Q: What chemical problem does this site on a gammaproteobacterial ferredoxin pose for a binder?

A: It combines a cysteine-rich loop with a helix in which acidic side chains lie beside methionines and a leucine. A binder has to cover greasy surface while leaving nearby charges and backbone groups with partners or water. All structures and binding changes here are computed predictions, not observations.

Q: The target sequence is: MKQITVTDMQGQTREVEINPGWSLMELLRENDYDEILAMCGGACSCATCHVHIRNADQLKLPPVEEDEEMLLMTTEAYDAERSRLSCQIPMTEAMDGMQVQIVEMD

The starting minibinder, our first reference, is: SRLVRVLRRNIRRYKGEDELIMLFQMSKMNLLAVERGEKDKLRRMFDKQSRRITDFAEREIPQYLPLVREVIDEVRDAVDEWLAQN

Backbone model:
């Protein structure tokens, strides 16, 4: 079973099974992470799906596109090594062991 | 510059406005690009964001479409002016 771990803002960690073909945002919302608001429906315009991926350097993630990077850089929780918009990450089985941290939205 | 004043005003005005969050975030992105002197990035990001926001407003918040267009038009004029001067 391929899975990620998700840590909420209260520090509670859950293992979540990967559903290939879903975005990370969809996976989080389907697993009741309501902090992921997804106000723009994944259009990369609103940063409401911002997460930290704590072990990003150990994974082969899609590259951070120009507008994703700029949007993330405007947020208080921005971390150049860890910040991603979860709507921009299609889940694959190679992402087994991804460590996701829910971050506070501005 | 006028662009900076407009962007800062929009950031203040739209902060915390859930239905208009995209205007807040567009303004922050554009201001960052201006502060970094990234002219080509500003042009590309603004054009892309103005289309996305207008399309979203038409579909999801049509009561705000006139406001969205007015805000985007004002920013576009300021972006065009800023790019012509820099």
């Amino acid at each position: 079973m391929k899975q990620i771990t998700v840590t909420d803002m209260q520090g509670q960690t859950r293992e979540v099974e990967i559903n290939p073909g879903w975005s990370l945002m969809e996976l989080l919302r389907e697993n009741d992470y309501d902090e992921i608001l997804a106000m723009c429906g994944g259009a990369c315009s609103c940063a409401t799906c911002h997460v930290h991926i704590r072990n990003a350097d150990q994974l082969k993630l899609p590259p951070v596109e120009e507008d994703e990077e700029m949007l993330l850089m405007t947020t208080e929780a921005y971390d150049a090594e860890r910040s991603r918009l979860s709507c921009q990450i299609p889940m694959t089985e190679a992402m087994d062991g991804m460590q996701v941290q829910i971050v506070e939205m501005d | 510059s006028r662009l900076v004043r407009v962007l800062r005003r929009n950031i203040r005005r739209y902060k915390g406005e859930d239905e208009l969050i995209m205007l807040f975030q567009m303004s922050k992105m554009n201001l960052l690009a201006v502060e970094r002197g990234e002219k080509d990035k500003l042009r590309r990001m603004f054009d892309k964001q103005s289309r996305r926001i207008t399309d979203f407003a038409e579909r999801e918040i049509p009561q705000y479409l006139p406001l969205v267009r007015e805000v985007i038009d004002e920013v576009r004029d300021a972006v065009d002016e800023w790019l012509a001067q820099n």

How do they meet?

A: Mainly through the binder's second and third helices. These face the target's loop around M39 to C46 and its helical stretch from E66 to T74.

Q: Say whether Q49→G in the binder is predicted to hurt or help binding.

A: It hurts. Q49, in the third helix, hydrogen-bonds to the target's S45, and the mutant has no reliable placement on the target. Glycine cannot make that side-chain bond and also tends to loosen helices, so either effect may contribute.

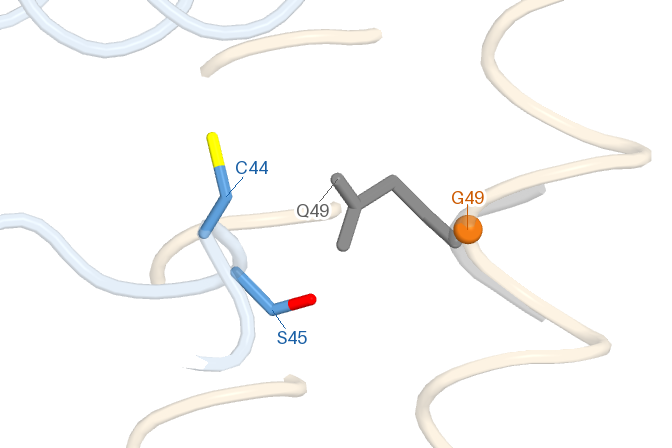
Q49→G near target C44 and S45, with the old side chain gray, the new one orange and target residues blue. The close-ups each come from a single predicted structure, whose polar contacts are dashed; the text counts only contacts that most of the models share.

Q: If the K41→N mutant were built, would it be expected to beat the reference?

A: Probably not; it would fall short. K41, in the third helix, lies against the target's E66 and M70. With asparagine, the docking becomes uncertain. Lysine's long carbon chain and positive tip plausibly suit a methionine beside an acid, and asparagine offers neither.

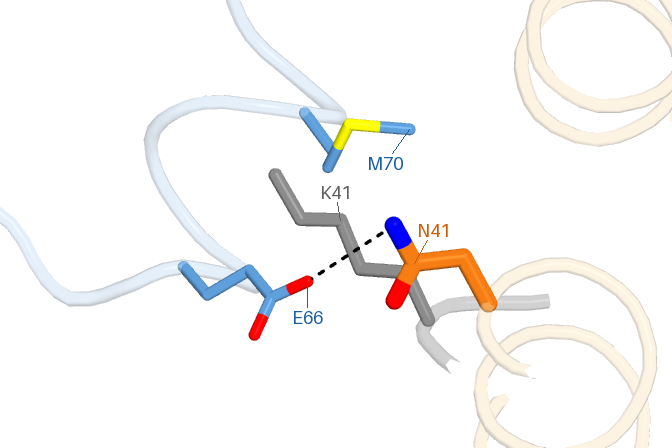
K41→N near target E66 and M70.

Q: Is binding predicted to be better with M29→Q and R44→L together?

A: No, worse. M29, in the second helix, nestles against the target's M70, L71 and T74, while R44, in the third, forms a salt bridge with E66. No dependable complex emerges. One mutation puts a polar group on greasy surface and the other removes a charge partner, but their effects cannot be separated.

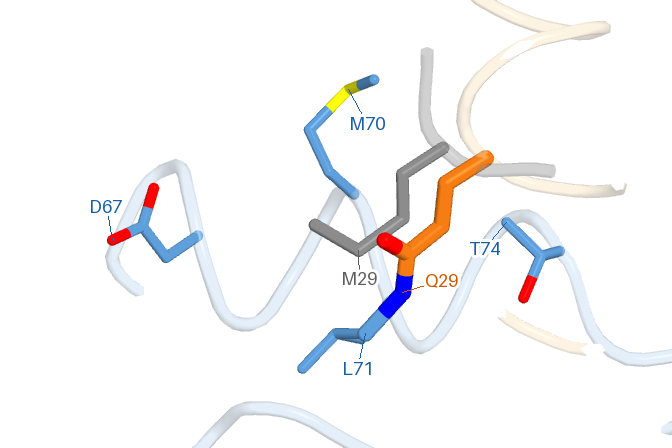
M29→Q near target D67, M70, L71 and T74.

Q: Is the pair L32→M and F56→L deleterious to predicted binding?

A: Yes, deleterious. L32, in the second helix, touches the target's M70 and M73, and F56, in the third, rests against C40. Both positions stay hydrophobic, yet the binding arrangement becomes doubtful. Shape may matter at one or both.

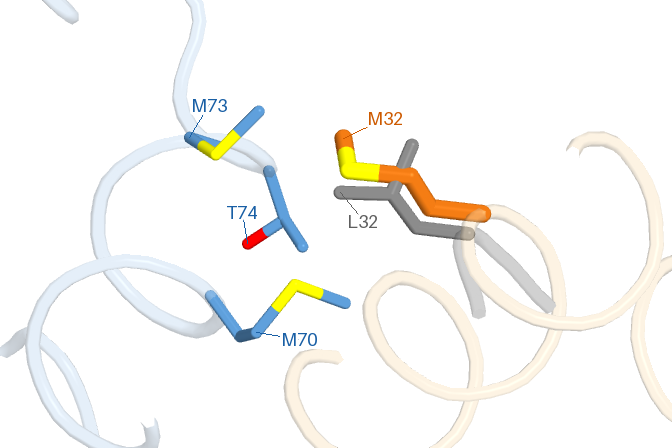
L32→M near target M70, M73 and T74.

Q: Does R36→Y hurt or help the modelled binding?

A: It hurts. R36, in the second helix, only grazes the target's M73, yet the tyrosine mutant cannot be placed with any certainty. So faint a contact does not explain the loss.

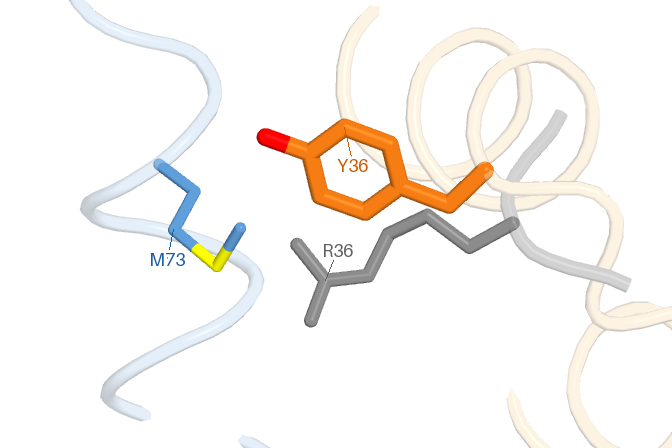
R36→Y near target M73.

Q: Would an M29→H mutant be expected to outdo the reference?

A: Probably not; it would do worse. Methionine's contacts with the target's M70, L71 and T74 give way to an unresolved docking. A rigid, polar ring probably fits this patch less well than a flexible, nonpolar chain.

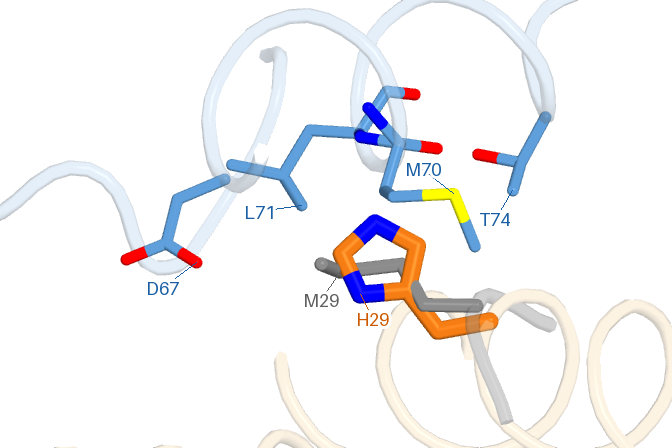
M29→H near target D67, M70, L71 and T74.

Q: Does the binder bind better with L32→Y, by prediction?

A: No, worse. Leucine sits against the target's M70 and M73, whereas tyrosine yields no trustworthy arrangement. The larger ring and its hydroxyl may be hard to accommodate beside those methionines.

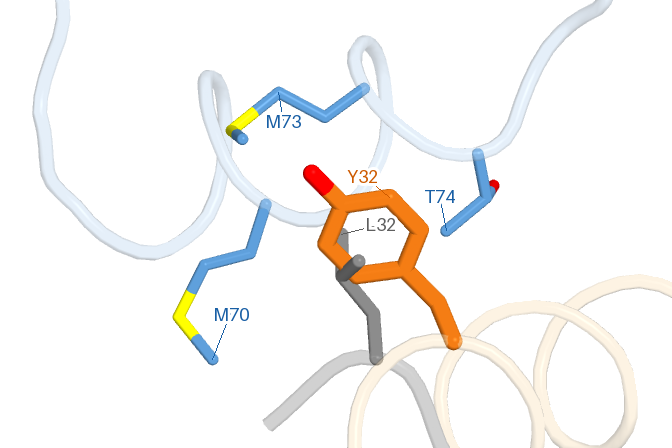
L32→Y near target M70, M73 and T74.

Q: Is D18→L expected to be deleterious to binding?

A: No, it is advantageous, and this mutant becomes the reference. D18, in a binder loop, just brushes the target's M39; leucine brushes both M39 and M105. A nonpolar side chain plausibly suits these neighbours better than a carboxylate, though such light contacts are thin evidence.

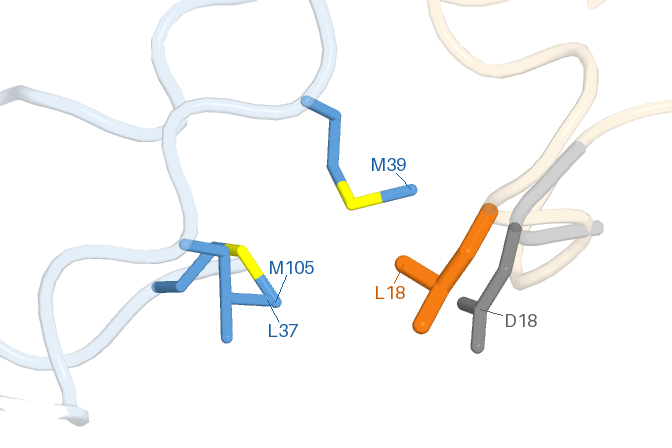
D18→L near target L37, M39 and M105.

Q: Say whether K48→R hurts or helps predicted binding.

A: It helps greatly, and joins L18 in the reference. In the third helix, lysine forms a salt bridge with the target's D67; arginine bridges both E66 and D67 and lies against the latter. The binder's Q49 also gains hydrogen bonds to D67 and the backbone of C44. Arginine's broad guanidinium group probably serves the adjacent acids better than lysine's compact tip, and may help position its neighbour.

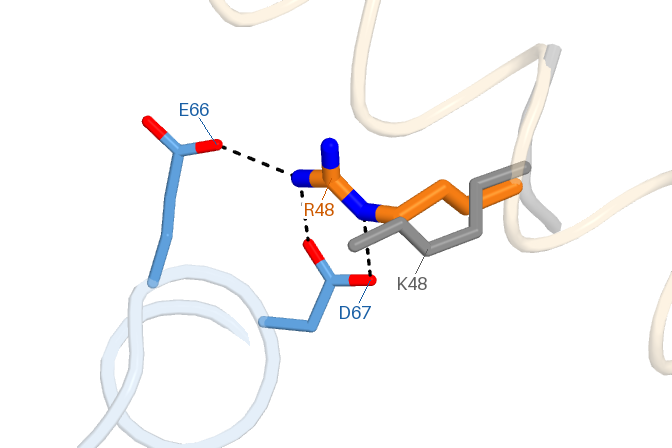
K48→R near target E66 and D67.

Q: Assuming a mutant with R48→A and F56→Y were built, would it be expected to beat the reference?

A: Probably not; it would fall far short. Alanine gives up the salt bridges to the target's E66 and D67. Phenylalanine touches M39 and C40; tyrosine keeps C40 and hydrogen-bonds to the M39 backbone. Elsewhere, the binder's M22 leaves C40 and S45, and Q49 loses its bond to C44. The missing arginine is a plausible cause, but neither mutation is isolated.

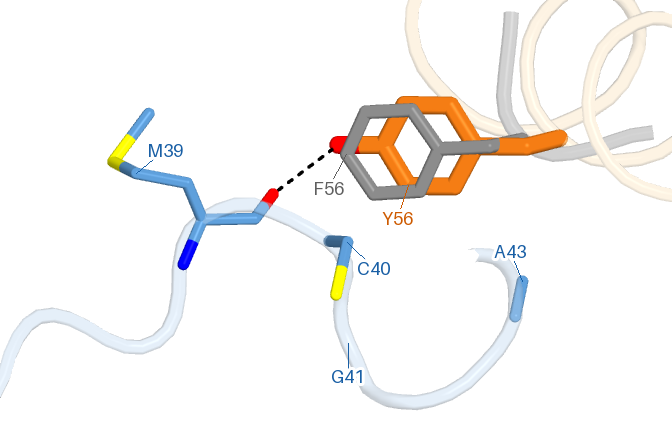
F56→Y near target M39, C40, G41 and A43.

Q: Is the computed binding better with K41→R?

A: No, much worse. Arginine keeps lysine's contacts with the target's E66 and M70 and adds a salt bridge to E66. However, the binder shifts, and its M22, Q25 and Q49 lose contacts with C40, C46 and the C44 backbone, respectively. The local gain seems to cost the grip on the cysteine loop.

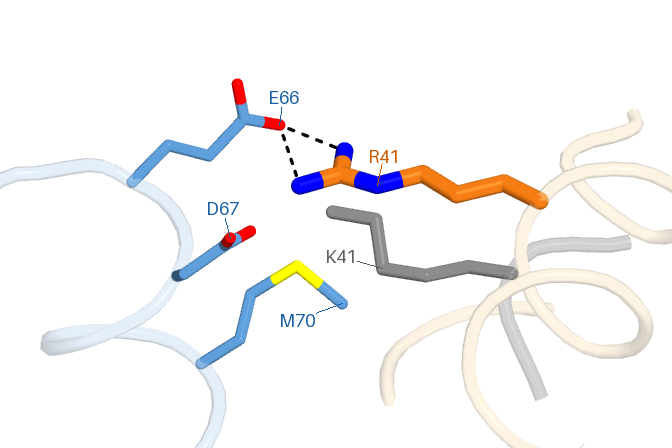
K41→R near target E66, D67 and M70, with the old binder laid onto the new pose.

Q: Is R36→V deleterious in the predictions?

A: Yes, strongly. Arginine's faint touch on the target's M73 disappears, and valine makes no lasting contact. Again the contacts do not account for the result. With tyrosine also losing, arginine may matter through its charge or its support of the helix.

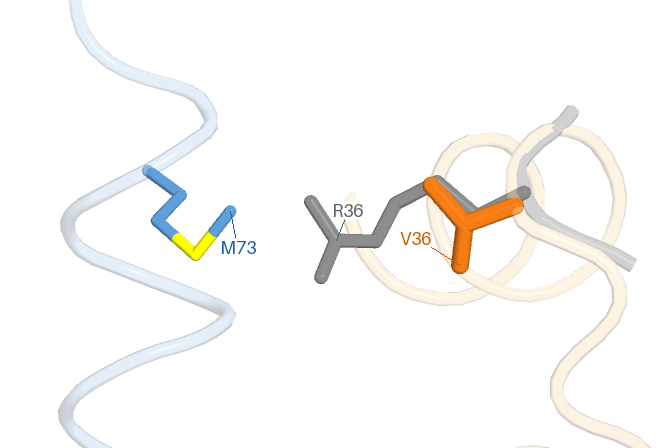
R36→V near target M73.

Q: Does R52→V hurt or help the expected binding?

A: It hurts badly. R52, in the third helix, forms a salt bridge with the target's D67; valine instead touches C40 and S45 as the binder shifts. The binder's M22 trades S45 for M39 and C46, and Q25 bonds to the A47 backbone, but M29 loses D67 and L32 loses M73. New loop contacts apparently cannot replace the hold on the target's helix.

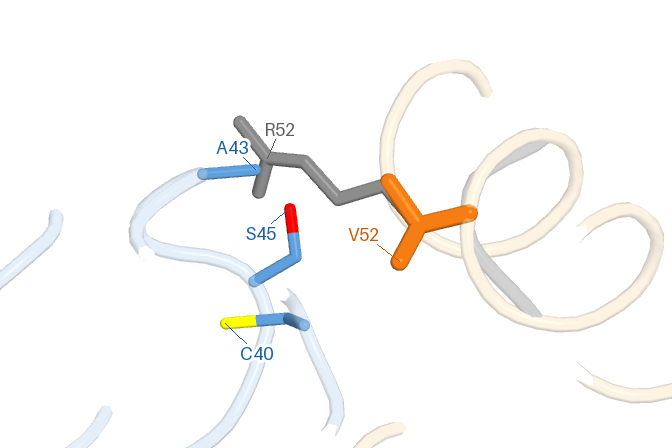
R52→V near target C40, A43 and S45, with the old binder laid onto the new pose.

Q: If M29→A were built, would it be predicted to surpass the reference?

A: Probably not; it would trail by a wide margin. Methionine here reaches the target's D67, M70 and L71, but alanine reaches only M70. The binder's Q25 gains contact with A47, while Q49 loses its bond to D67. Together with the histidine result, this suggests the position needs both length and nonpolar character.

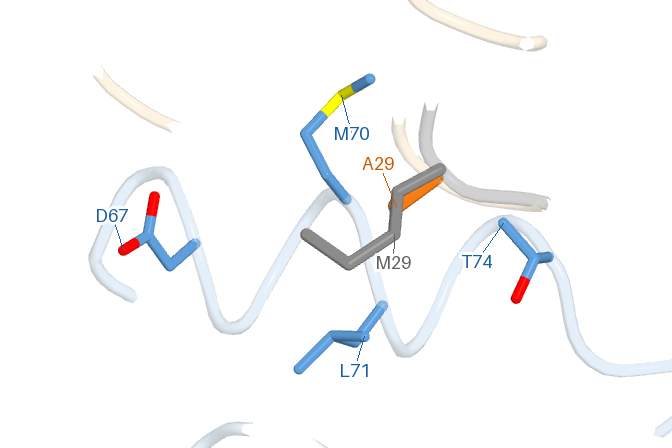
M29→A near target D67, M70, L71 and T74.

Q: Does the binder bind better with M22→E, as modelled?

A: No, far worse. M22, in the second helix, lies against the target's C40 and S45. Glutamate keeps those contacts and hydrogen-bonds to S45, but the binder's Q49 loses its own bond to that serine. The acid may simply displace an existing partner while paying to shed water.

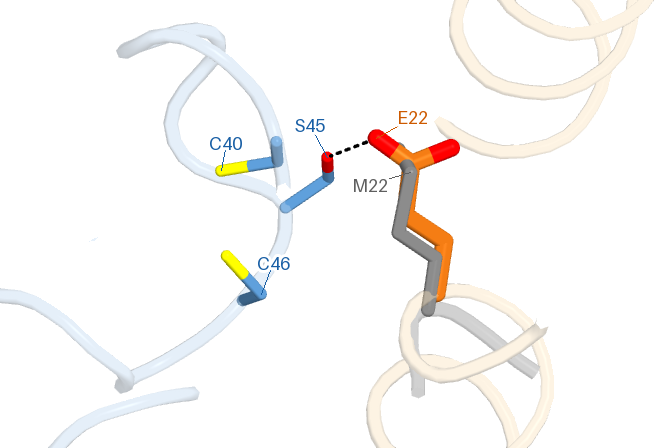
M22→E near target C40, S45 and C46.

Q: Are F24→Y and Q25→S together deleterious to predicted binding?

A: No, they are advantageous, and both enter the reference. Both lie in the second helix, where neither ring at 24 makes a lasting target contact. Serine keeps glutamine's contact with the target's C46 but loses the hydrogen bond to its backbone, while the binder's L18 now settles against L37. A smaller residue may let the surfaces fit better, though neither mutation can take the credit alone.

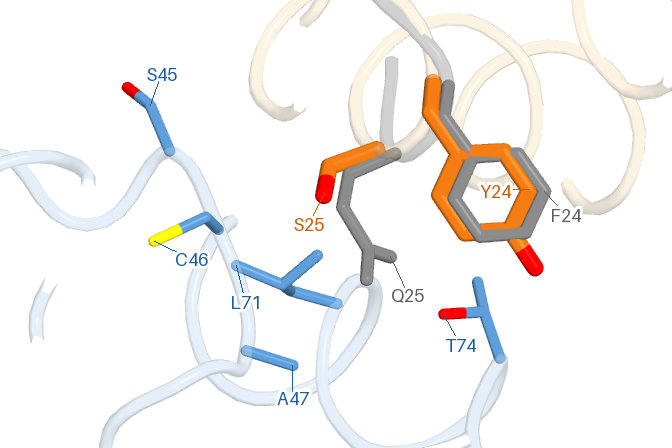
Q25→S and F24→Y, with target S45, C46, A47, L71 and T74.

Q: Say whether L18→I with R48→L is predicted to hurt or help.

A: It hurts severely. In the reference, L18 touches the target's L37 and R48 bridges E66 and D67; the mutant has no convincing docking. Leucine cannot pair with those acids, a likely cause, but the change in branching at 18 could also contribute.

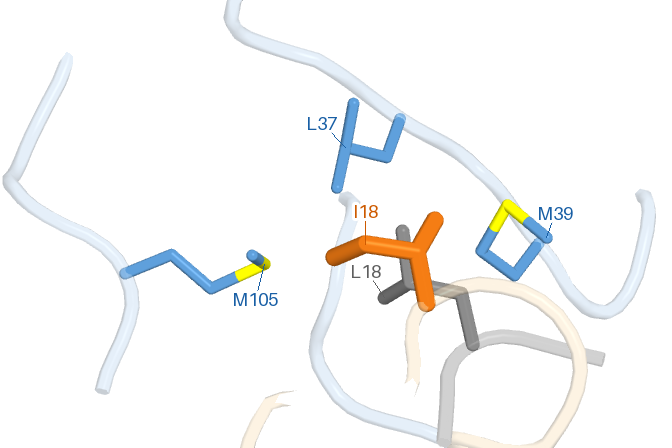
L18→I near target L37, M39 and M105.

Q: Which design is best overall?

A: The one carrying D18→L, F24→Y, Q25→S and K48→R. It is predicted to bind far better than the start, and its interface is modelled with confidence.

Its sequence is: SRLVRVLRRNIRRYKGELELIMLYSMSKMNLLAVERGEKDKLRRMFDRQSRRITDFAEREIPQYLPLVREVIDEVRDAVDEWLAQN

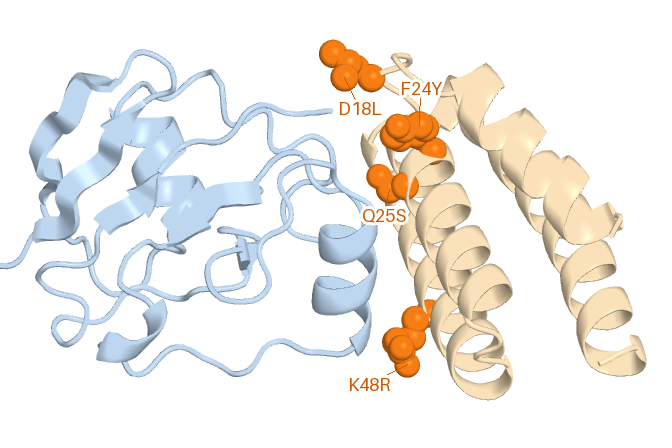
The whole final complex, with the target pale blue, the binder pale orange and side chains that differ from the start as orange spheres.

Q: What does this target want from a binder?

A: The predictions favor positive charge facing the target's E66 and D67, supplied by the binder's R44, R48 and R52. Arginine beats lysine at 48, but lysine is preferred at 41. Beside them, Q49 links the target's C44, S45 and D67 through hydrogen bonds.

They also favor well-fitted nonpolar side chains: M29 and L32 against the target's helix around M70, M22 and F56 by its C40, and L18 near its L37. Serine at 25 works in company with tyrosine at 24. The binder's I21, K28 and M45 also contribute contacts, including a salt bridge from K28 to the target's D106, but are never varied.

The predictions argue against small or polar residues at 29, tyrosine at 32, an acid at 22, glycine at 49, and removing the arginines, even the peripheral R36. An extra salt bridge or hydrogen bond can accompany weaker predicted binding, so the favored design holds the target's cysteine loop and acidic helix at once.